The target was flavodoxin from Eubacteriales.

Target sequence: MDKIAVIYYSLKGETIAPGMKIVNLEKGHTAVAAEFVQKAVGGELIELDTIKTYLKDHMKMIYEAKEELENGIRPELKKYPDIREYHIIFLGFPNWWNTLPMSVVEFLKHCQWQGKKIIPFVTSGGSGFGRSLEDIKKYCPGAEVSEGRAFLGHLVETSEAEIEEWAKQCLK

Starting minibinder sequence: QFLWIAIMDVMALSLAELRKYARAYRREVDSFPPDDESKQARIARGRLHIILDRVKEHERELRQ

Modelled complex:
Amino acid sequence: MDKIAVIYYSLKGETIAPGMKIVNLEKGHTAVAAEFVQKAVGGELIELDTIKTYLKDHMKMIYEAKEELENGIRPELKKYPDIREYHIIFLGFPNWWNTLPMSVVEFLKHCQWQGKKIIPFVTSGGSGFGRSLEDIKKYCPGAEVSEGRAFLGHLVETSEAEIEEWAKQCLK
Amino acid sequence: QFLWIAIMDVMALSLAELRKYARAYRREVDSFPPDDESKQARIARGRLHIILDRVKEHERELRQ
């Protein structure tokens, strides 16, 4: 029996929804998706959380994320999960500037990936993974990285059946 | 009817799409008084800036 972890990064708070609506998320879109994945496949649900607090203002946070990416700044995490016992890792993240957040890169670079399977899932406004699959392969040598699945972030709360079915299919 | 994208998705847009969004977002920015410092006006200006920067970057890529 393969041990499973569902590991994700998600940002709650201010965001811009379709129609230029400013909304304040009590739970980030990726967190919603990750909870549905864990409901379907079991295993341990693990949130990646940064020591720093990203700027609350949405536009400032977007530039903060861009600066991290452009300068290779990986924010420190509150905890670094021990993944030695997990063979299958569902990895969830939002698409930030065409790739995964640098907080997730920080996590990936602190792990040994040889012999593990990574099943990515991304939330986005429509762009899907961007270059994140290529970047995960770069940061996770020796892992099998699946094609994964992209979800529209603003629709995840009404996509439970789709997310759960996809997650179960990944284990068949 | 506003054209909408999640702004961090701009890297996925073609130059033609970027120019279409730039025109729409410029009209939105122009609907605010120049000295309007409301959150809505700041967001509109910030999103236009990101789109225009991506247009310039995409144009440079095509010239190479």

All structures were predicted by a model, and each effect reflects its scoring of the interface rather than a measurement.

The first mutant combined the binder replacements I7T, A12P and I50G. Loop residues I7 and A12 had rested against target I62 and S127, respectively, while I50, in helix 2, had met target Y63 and W97. The mutant scored far below the starting design, which remained the running best. The model could not place it reliably on the target. Removing two hydrophobic side chains, constraining the loop with proline and putting glycine in a helix were all plausible causes, but could not be separated.

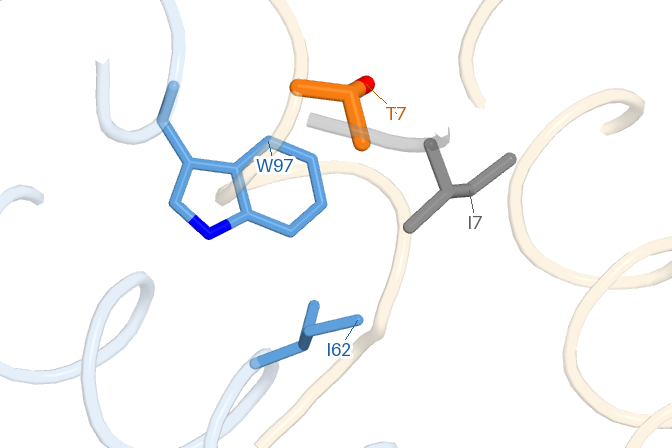
I7T is shown near target I62 and W97, with the mutant laid onto the starting pose, the old side chain gray, the new one orange and target residues blue. These views use one predicted model apiece and draw its polar contacts as dashes; the description keeps to bonds found in a majority of the models.

Next came A6P, E28Y and E37D. In the binder, loop residue A6 had grazed target G125, E28 of helix 1 had brushed target M20, and loop residue E37 had lacked a steady partner. Together the replacements were predicted to be neutral, and they were not kept. P6 and Y28 made fuller contact with target G125 and M20, respectively, but binder D9 lost its hydrogen bond to the G125 backbone. Gains and losses may have cancelled.

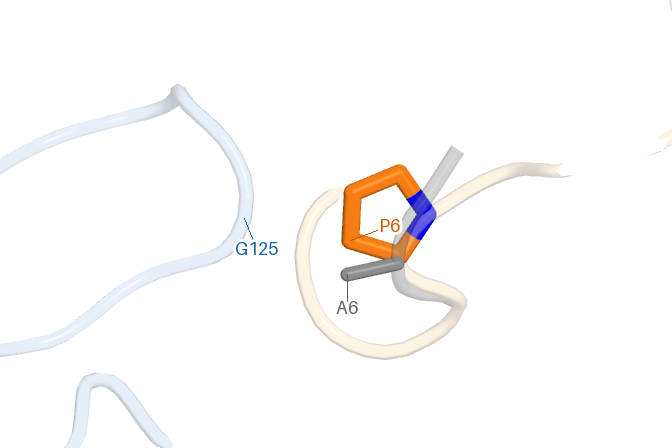
A6P is shown beside target G125.

W4Y, D9E and M11Q all fell in the binder's N-terminal loop. W4 had touched target A17, P18 and M20, with a hydrogen bond to the A17 backbone. D9 had hydrogen-bonded to the backbone of target G125, G126 and S127 and to the S127 side chain, and M11 had lain against target N98. This combination was predicted to improve binding and became the running best.

Y4 bonded to the backbone of target I16, and Q11 stayed against N98. E9 preserved the aspartate's hydrogen bonds while also reaching target N95 and S124. Binder M8 gained a backbone hydrogen bond with target W97, although binder I7 lost contact with target I62. The longer glutamate may have seated its carboxylate more comfortably, but no single replacement could be credited.

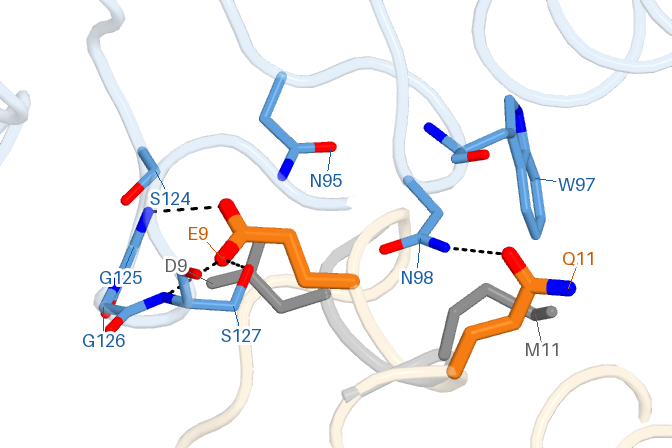
D9E and M11Q are shown with target N95, W97, N98 and S124 through S127.

V55I enlarged a residue of binder helix 2 that had made no lasting contact with the target. The mutant scored about level with the running best and was set aside. Isoleucine likewise stayed clear of the target, which probably explained why its extra carbon mattered little.

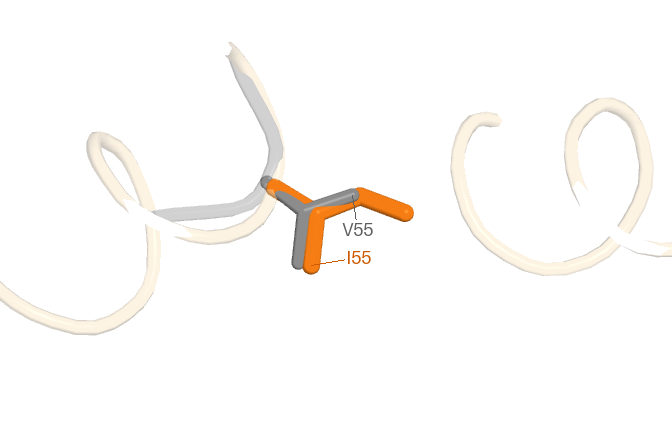
V55I is shown with no target residue near enough to draw.

In the same helix, I43M replaced an isoleucine nestled among target I16, I22 and M59. It was predicted to be deleterious and was dropped. Methionine reached the same residues, but binder Y4 lost its hydrogen bond to target I16, and binder Q40 parted from target I22. A flexible, unbranched chain may have fitted this hydrophobic patch less snugly.

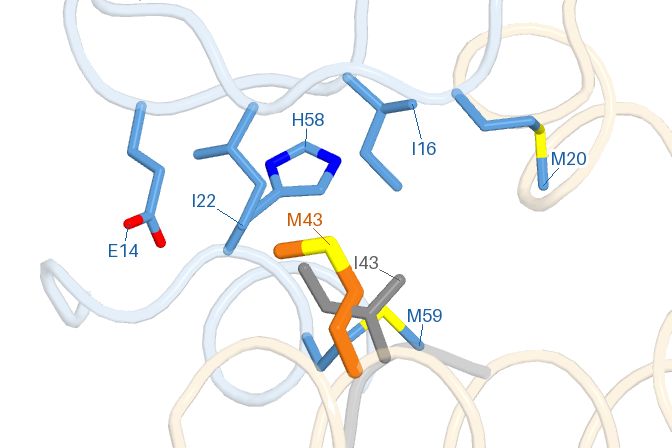
I43M is shown among target residues including I16, I22 and M59.

The loop replacement A12I added bulk where the binder's alanine had only skimmed target S127. By the score, the mutant was inferior to the running best, which stood. I12 pressed against S127, while elsewhere binder F2 gained contact with target G19 and binder Y4 ceased to pack against target I16. A large nonpolar group may have been ill suited to the edge of the polar site holding E9.

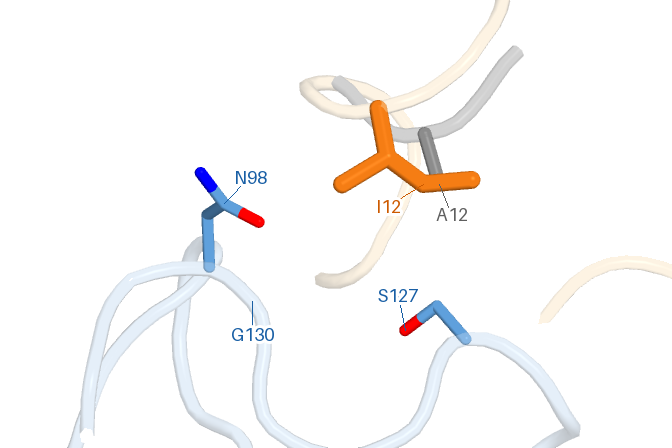
A12I is shown with target N98, S127 and G130.

H49D put an acid into binder helix 2, where histidine had made glancing contact with target Y63. Predicted binding was essentially unchanged, and histidine was retained. The aspartate found no regular partner, suggesting that the original contact had contributed little.

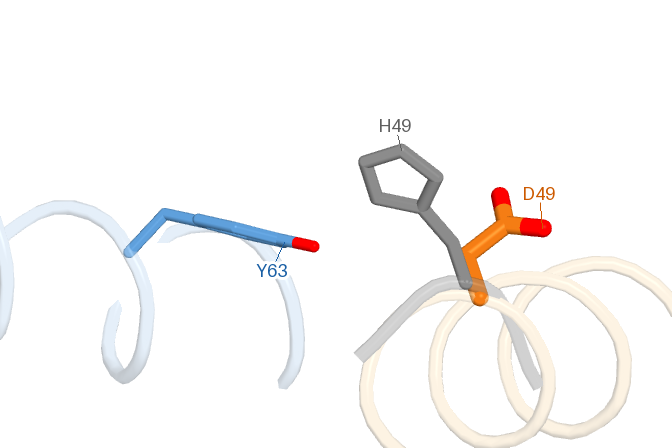
H49D is shown near target Y63.

Another mutant carried Y4F, E9R and E28D. Binder Y4 had lain along target I16, A17 and P18, bonding to the I16 backbone. E9 had held the target's G125–S127 loop through hydrogen bonds, and E28 had just reached target M20. The mutant was predicted to bind far worse and was discarded. No dependable pose emerged from which to read new contacts. Charge reversal at position 9 was a likely cause, although loss of the tyrosine hydroxyl or shortening of residue 28 could have contributed.

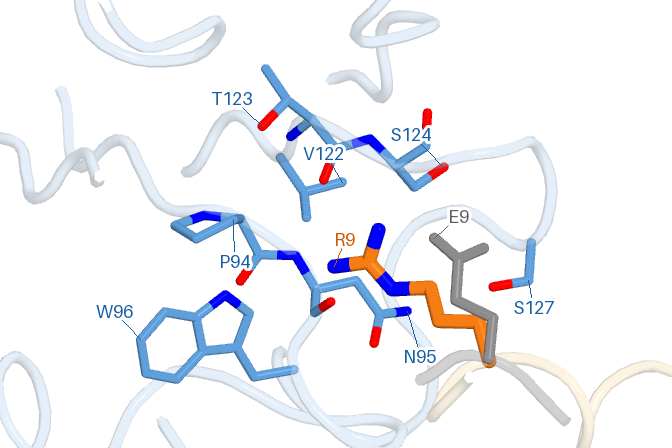
E9R is shown with the mutant laid onto the pose of the running best, near target residues including N95, W96, S124 and S127.

R47Y exchanged an arginine of binder helix 2 that had leaned on target M20 and M59. The mutant scored above the running best and took its place. Tyrosine kept both methionine contacts and added packing and a hydrogen bond with target H58. Elsewhere, binder M8 gained a backbone hydrogen bond with target N98, while binder Y4 let go of target I16. The ring probably suited the methionines better than a charged side chain did, while still offering a polar tip to the histidine.

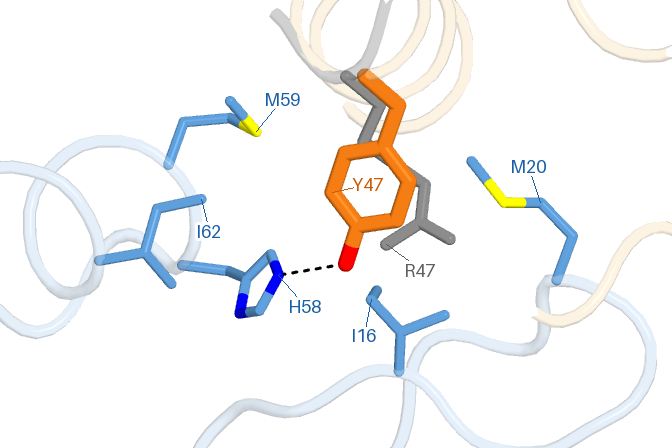
R47Y is shown with target I16, M20, H58, M59 and I62.

E9K reversed the charge of the binder glutamate that had touched target N95 and S124 and bonded to the G125–S127 loop. This replacement was predicted to impair binding severely and was not adopted. Lysine retained only a contact with S127. The hydrogen bonds at position 9 vanished, as did those from the binder's M8 backbone to target W97 and N98. Backbone NH groups can cradle a carboxylate but cannot donate hydrogen bonds to an ammonium group, so the acid had probably anchored both itself and its neighbour.

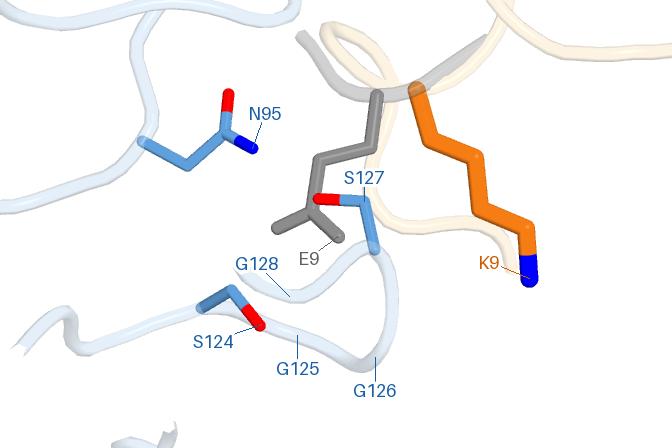
E9K is shown beside target N95 and S124 through G128.

Q40L placed a nonpolar residue in binder helix 2, where glutamine had rested on target I22. The predicted effect was neutral, leaving the running best unchanged. Leucine also met I22, but packing was lost between binder K39 and target E14 and between binder I43 and target I16. Either side chain apparently sufficed to cover I22.

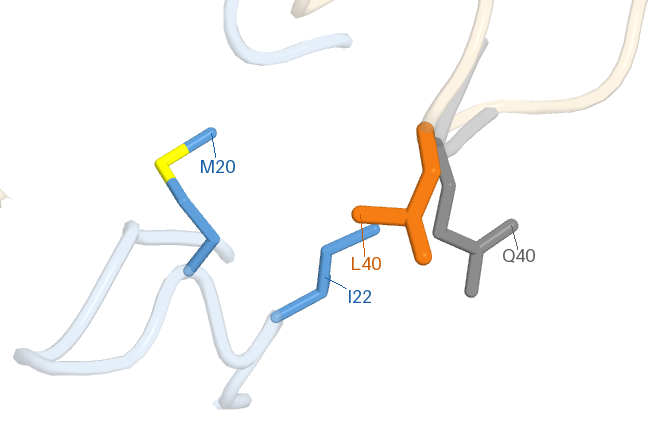
Q40L is shown with target M20 and I22.

With E9L, the binder gave up the carboxylate that had bonded to target G125, G126 and S127 for an uncharged side chain. The mutant scored below the running best and was not carried forward. Leucine touched target N95, G125 and S127 but made no hydrogen bonds there. Binder L3 gained backbone hydrogen bonds with target G19 and M20, which seemingly could not make up for the missing polar network.

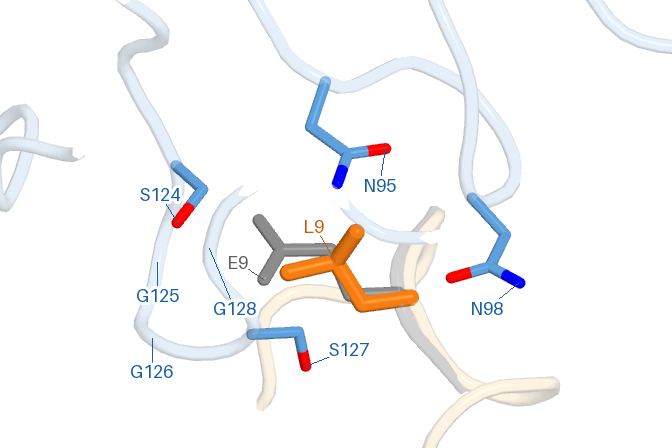
E9L is shown with target N95, N98 and S124 through G128.

E28Y was then made alone, at a helix 1 position that had no persistent target contact in the running best. It was predicted to be beneficial, and the mutant became the new running best. Y28 settled against target M20, and binder L3 also packed there, forming backbone hydrogen bonds with target G19 and M20. The aromatic ring probably helped enclose the methionine. The same replacement had been part of a neutral combination earlier, where its companions or the different background may have masked its value.

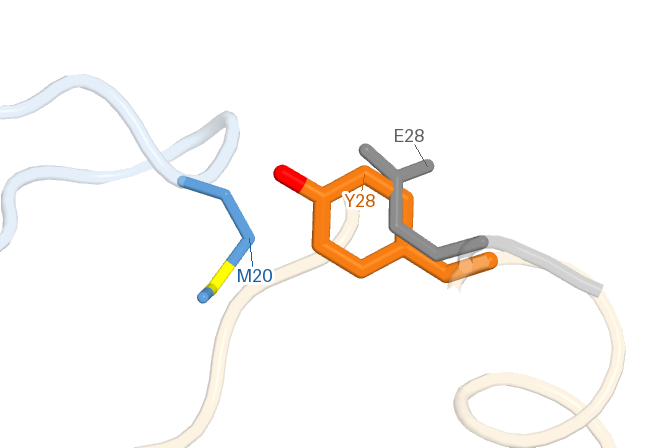
E28Y is shown beside target M20.

A single replacement, E9R, again altered the binder glutamate lying against target N95 and S124 and hydrogen-bonded to the G125–S127 loop. The mutant was predicted to bind worse, so glutamate stayed. Arginine touched only target G126, and binder M8 lost its backbone bonds to target W97 and N98, although binder Y4 regained its bond to target I16. As with lysine, a cation appeared unable to use a site arranged for a hydrogen-bond acceptor.

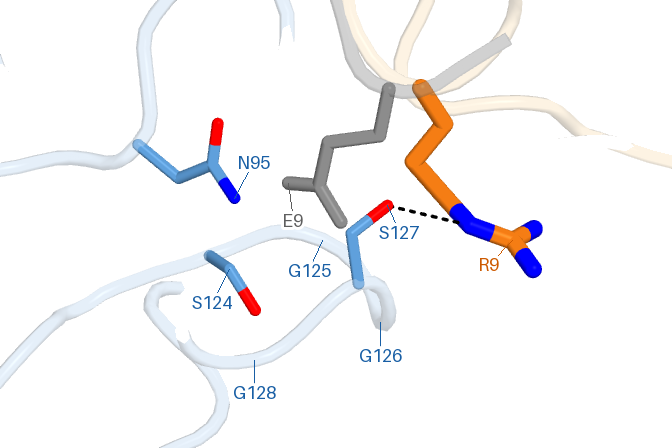
E9R is shown near target N95 and S124 through G128.

L3F, E9L and R42E were introduced together. In the binder's loop, L3 had paired through its backbone with target G19 and M20, and E9 had engaged the target's G125–S127 loop. R42, in helix 2, had lightly touched target M59. The combination was inferior by the score and was not retained.

F3 preserved the backbone pairing, whereas L9 met target N95 and G126 without hydrogen bonds, and E42 lay near the like charge of target D57. Binder I7 and Q11 also lost their contacts with target I62 and N98. E9L had already been unfavorable alone, and repulsion at position 42 may have added to the cost.

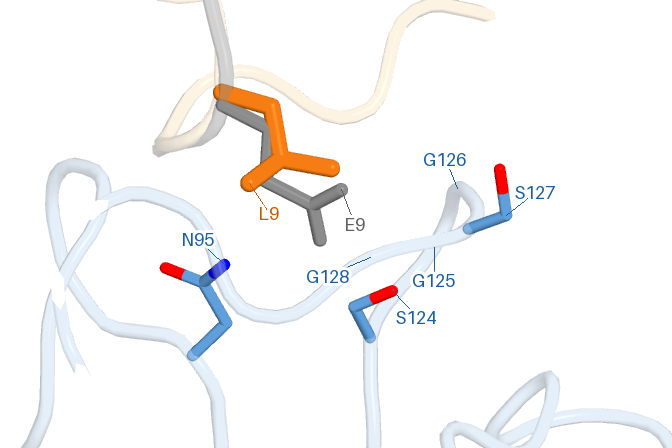
E9L is shown with target N95 and S124 through G128.

I43L moved the branch point of the binder side chain that had sat among target I16, I22 and M59. The mutant scored on a par with the running best, and isoleucine was kept. Leucine maintained those contacts and added target M20, while binder K39 stopped packing against target E14. Taken with the methionine result, this suggested that the patch preferred a branched aliphatic residue but accepted either isomer.

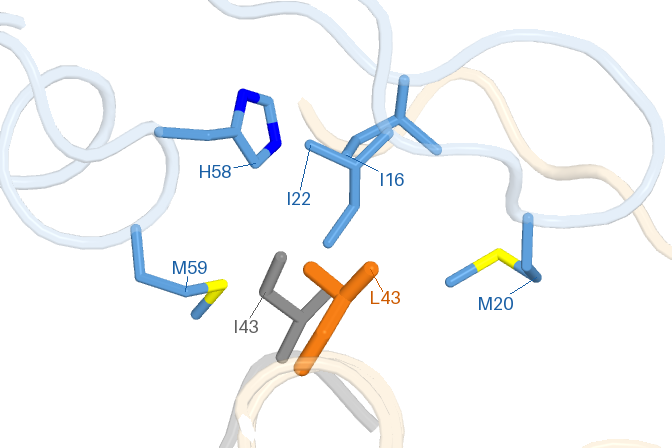
I43L is shown among target I16, M20, I22, H58 and M59.

The best design overall carried W4Y, D9E, M11Q, E28Y and R47Y. It scored far above the starting design, and its interface was predicted with confidence.

Final sequence: QFLYIAIMEVQALSLAELRKYARAYRRYVDSFPPDDESKQARIARGYLHIILDRVKEHERELRQ

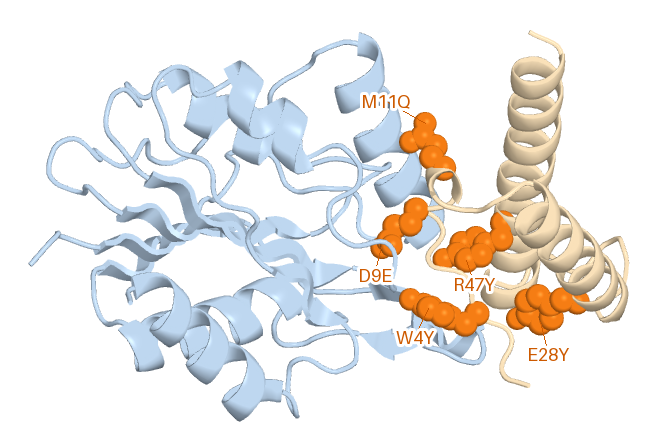
The whole final complex is shown with the target pale blue, the binder pale orange and the side chains that differ from the start as orange spheres.

The predictions most clearly favored an acid at binder position 9, glutamate in the best design, to accept hydrogen bonds from the target's G125–S127 loop. Beside it, binder M8 supplied a hydrophobic side chain for target I62, W96 and W97 and paired its backbone with W97 and N98. Binder L3 made a similar backbone attachment at target G19 and M20, and the ring of Y4 covered target A17 and P18, although these roles were not tested singly.

On the binder's helices, the predictions favored tyrosine at 28 against target M20, tyrosine at 47 spanning target M20, H58 and M59, and isoleucine or leucine at 43. The binder's nonpolar I7 and I50 covered target I62, Y63 and W97, and its K39 formed a salt bridge with target E14. Positions 40, 49 and 55 tolerated the replacements tried. The choices to avoid, by these predictions, were a positive or nonpolar residue at 9, a bulky isoleucine at 12 and methionine at 43. Less certainly, since they were tried only in combinations, the same applied to stripping the hydrophobic side chains from 7 and 50 and to placing an acid near target D57.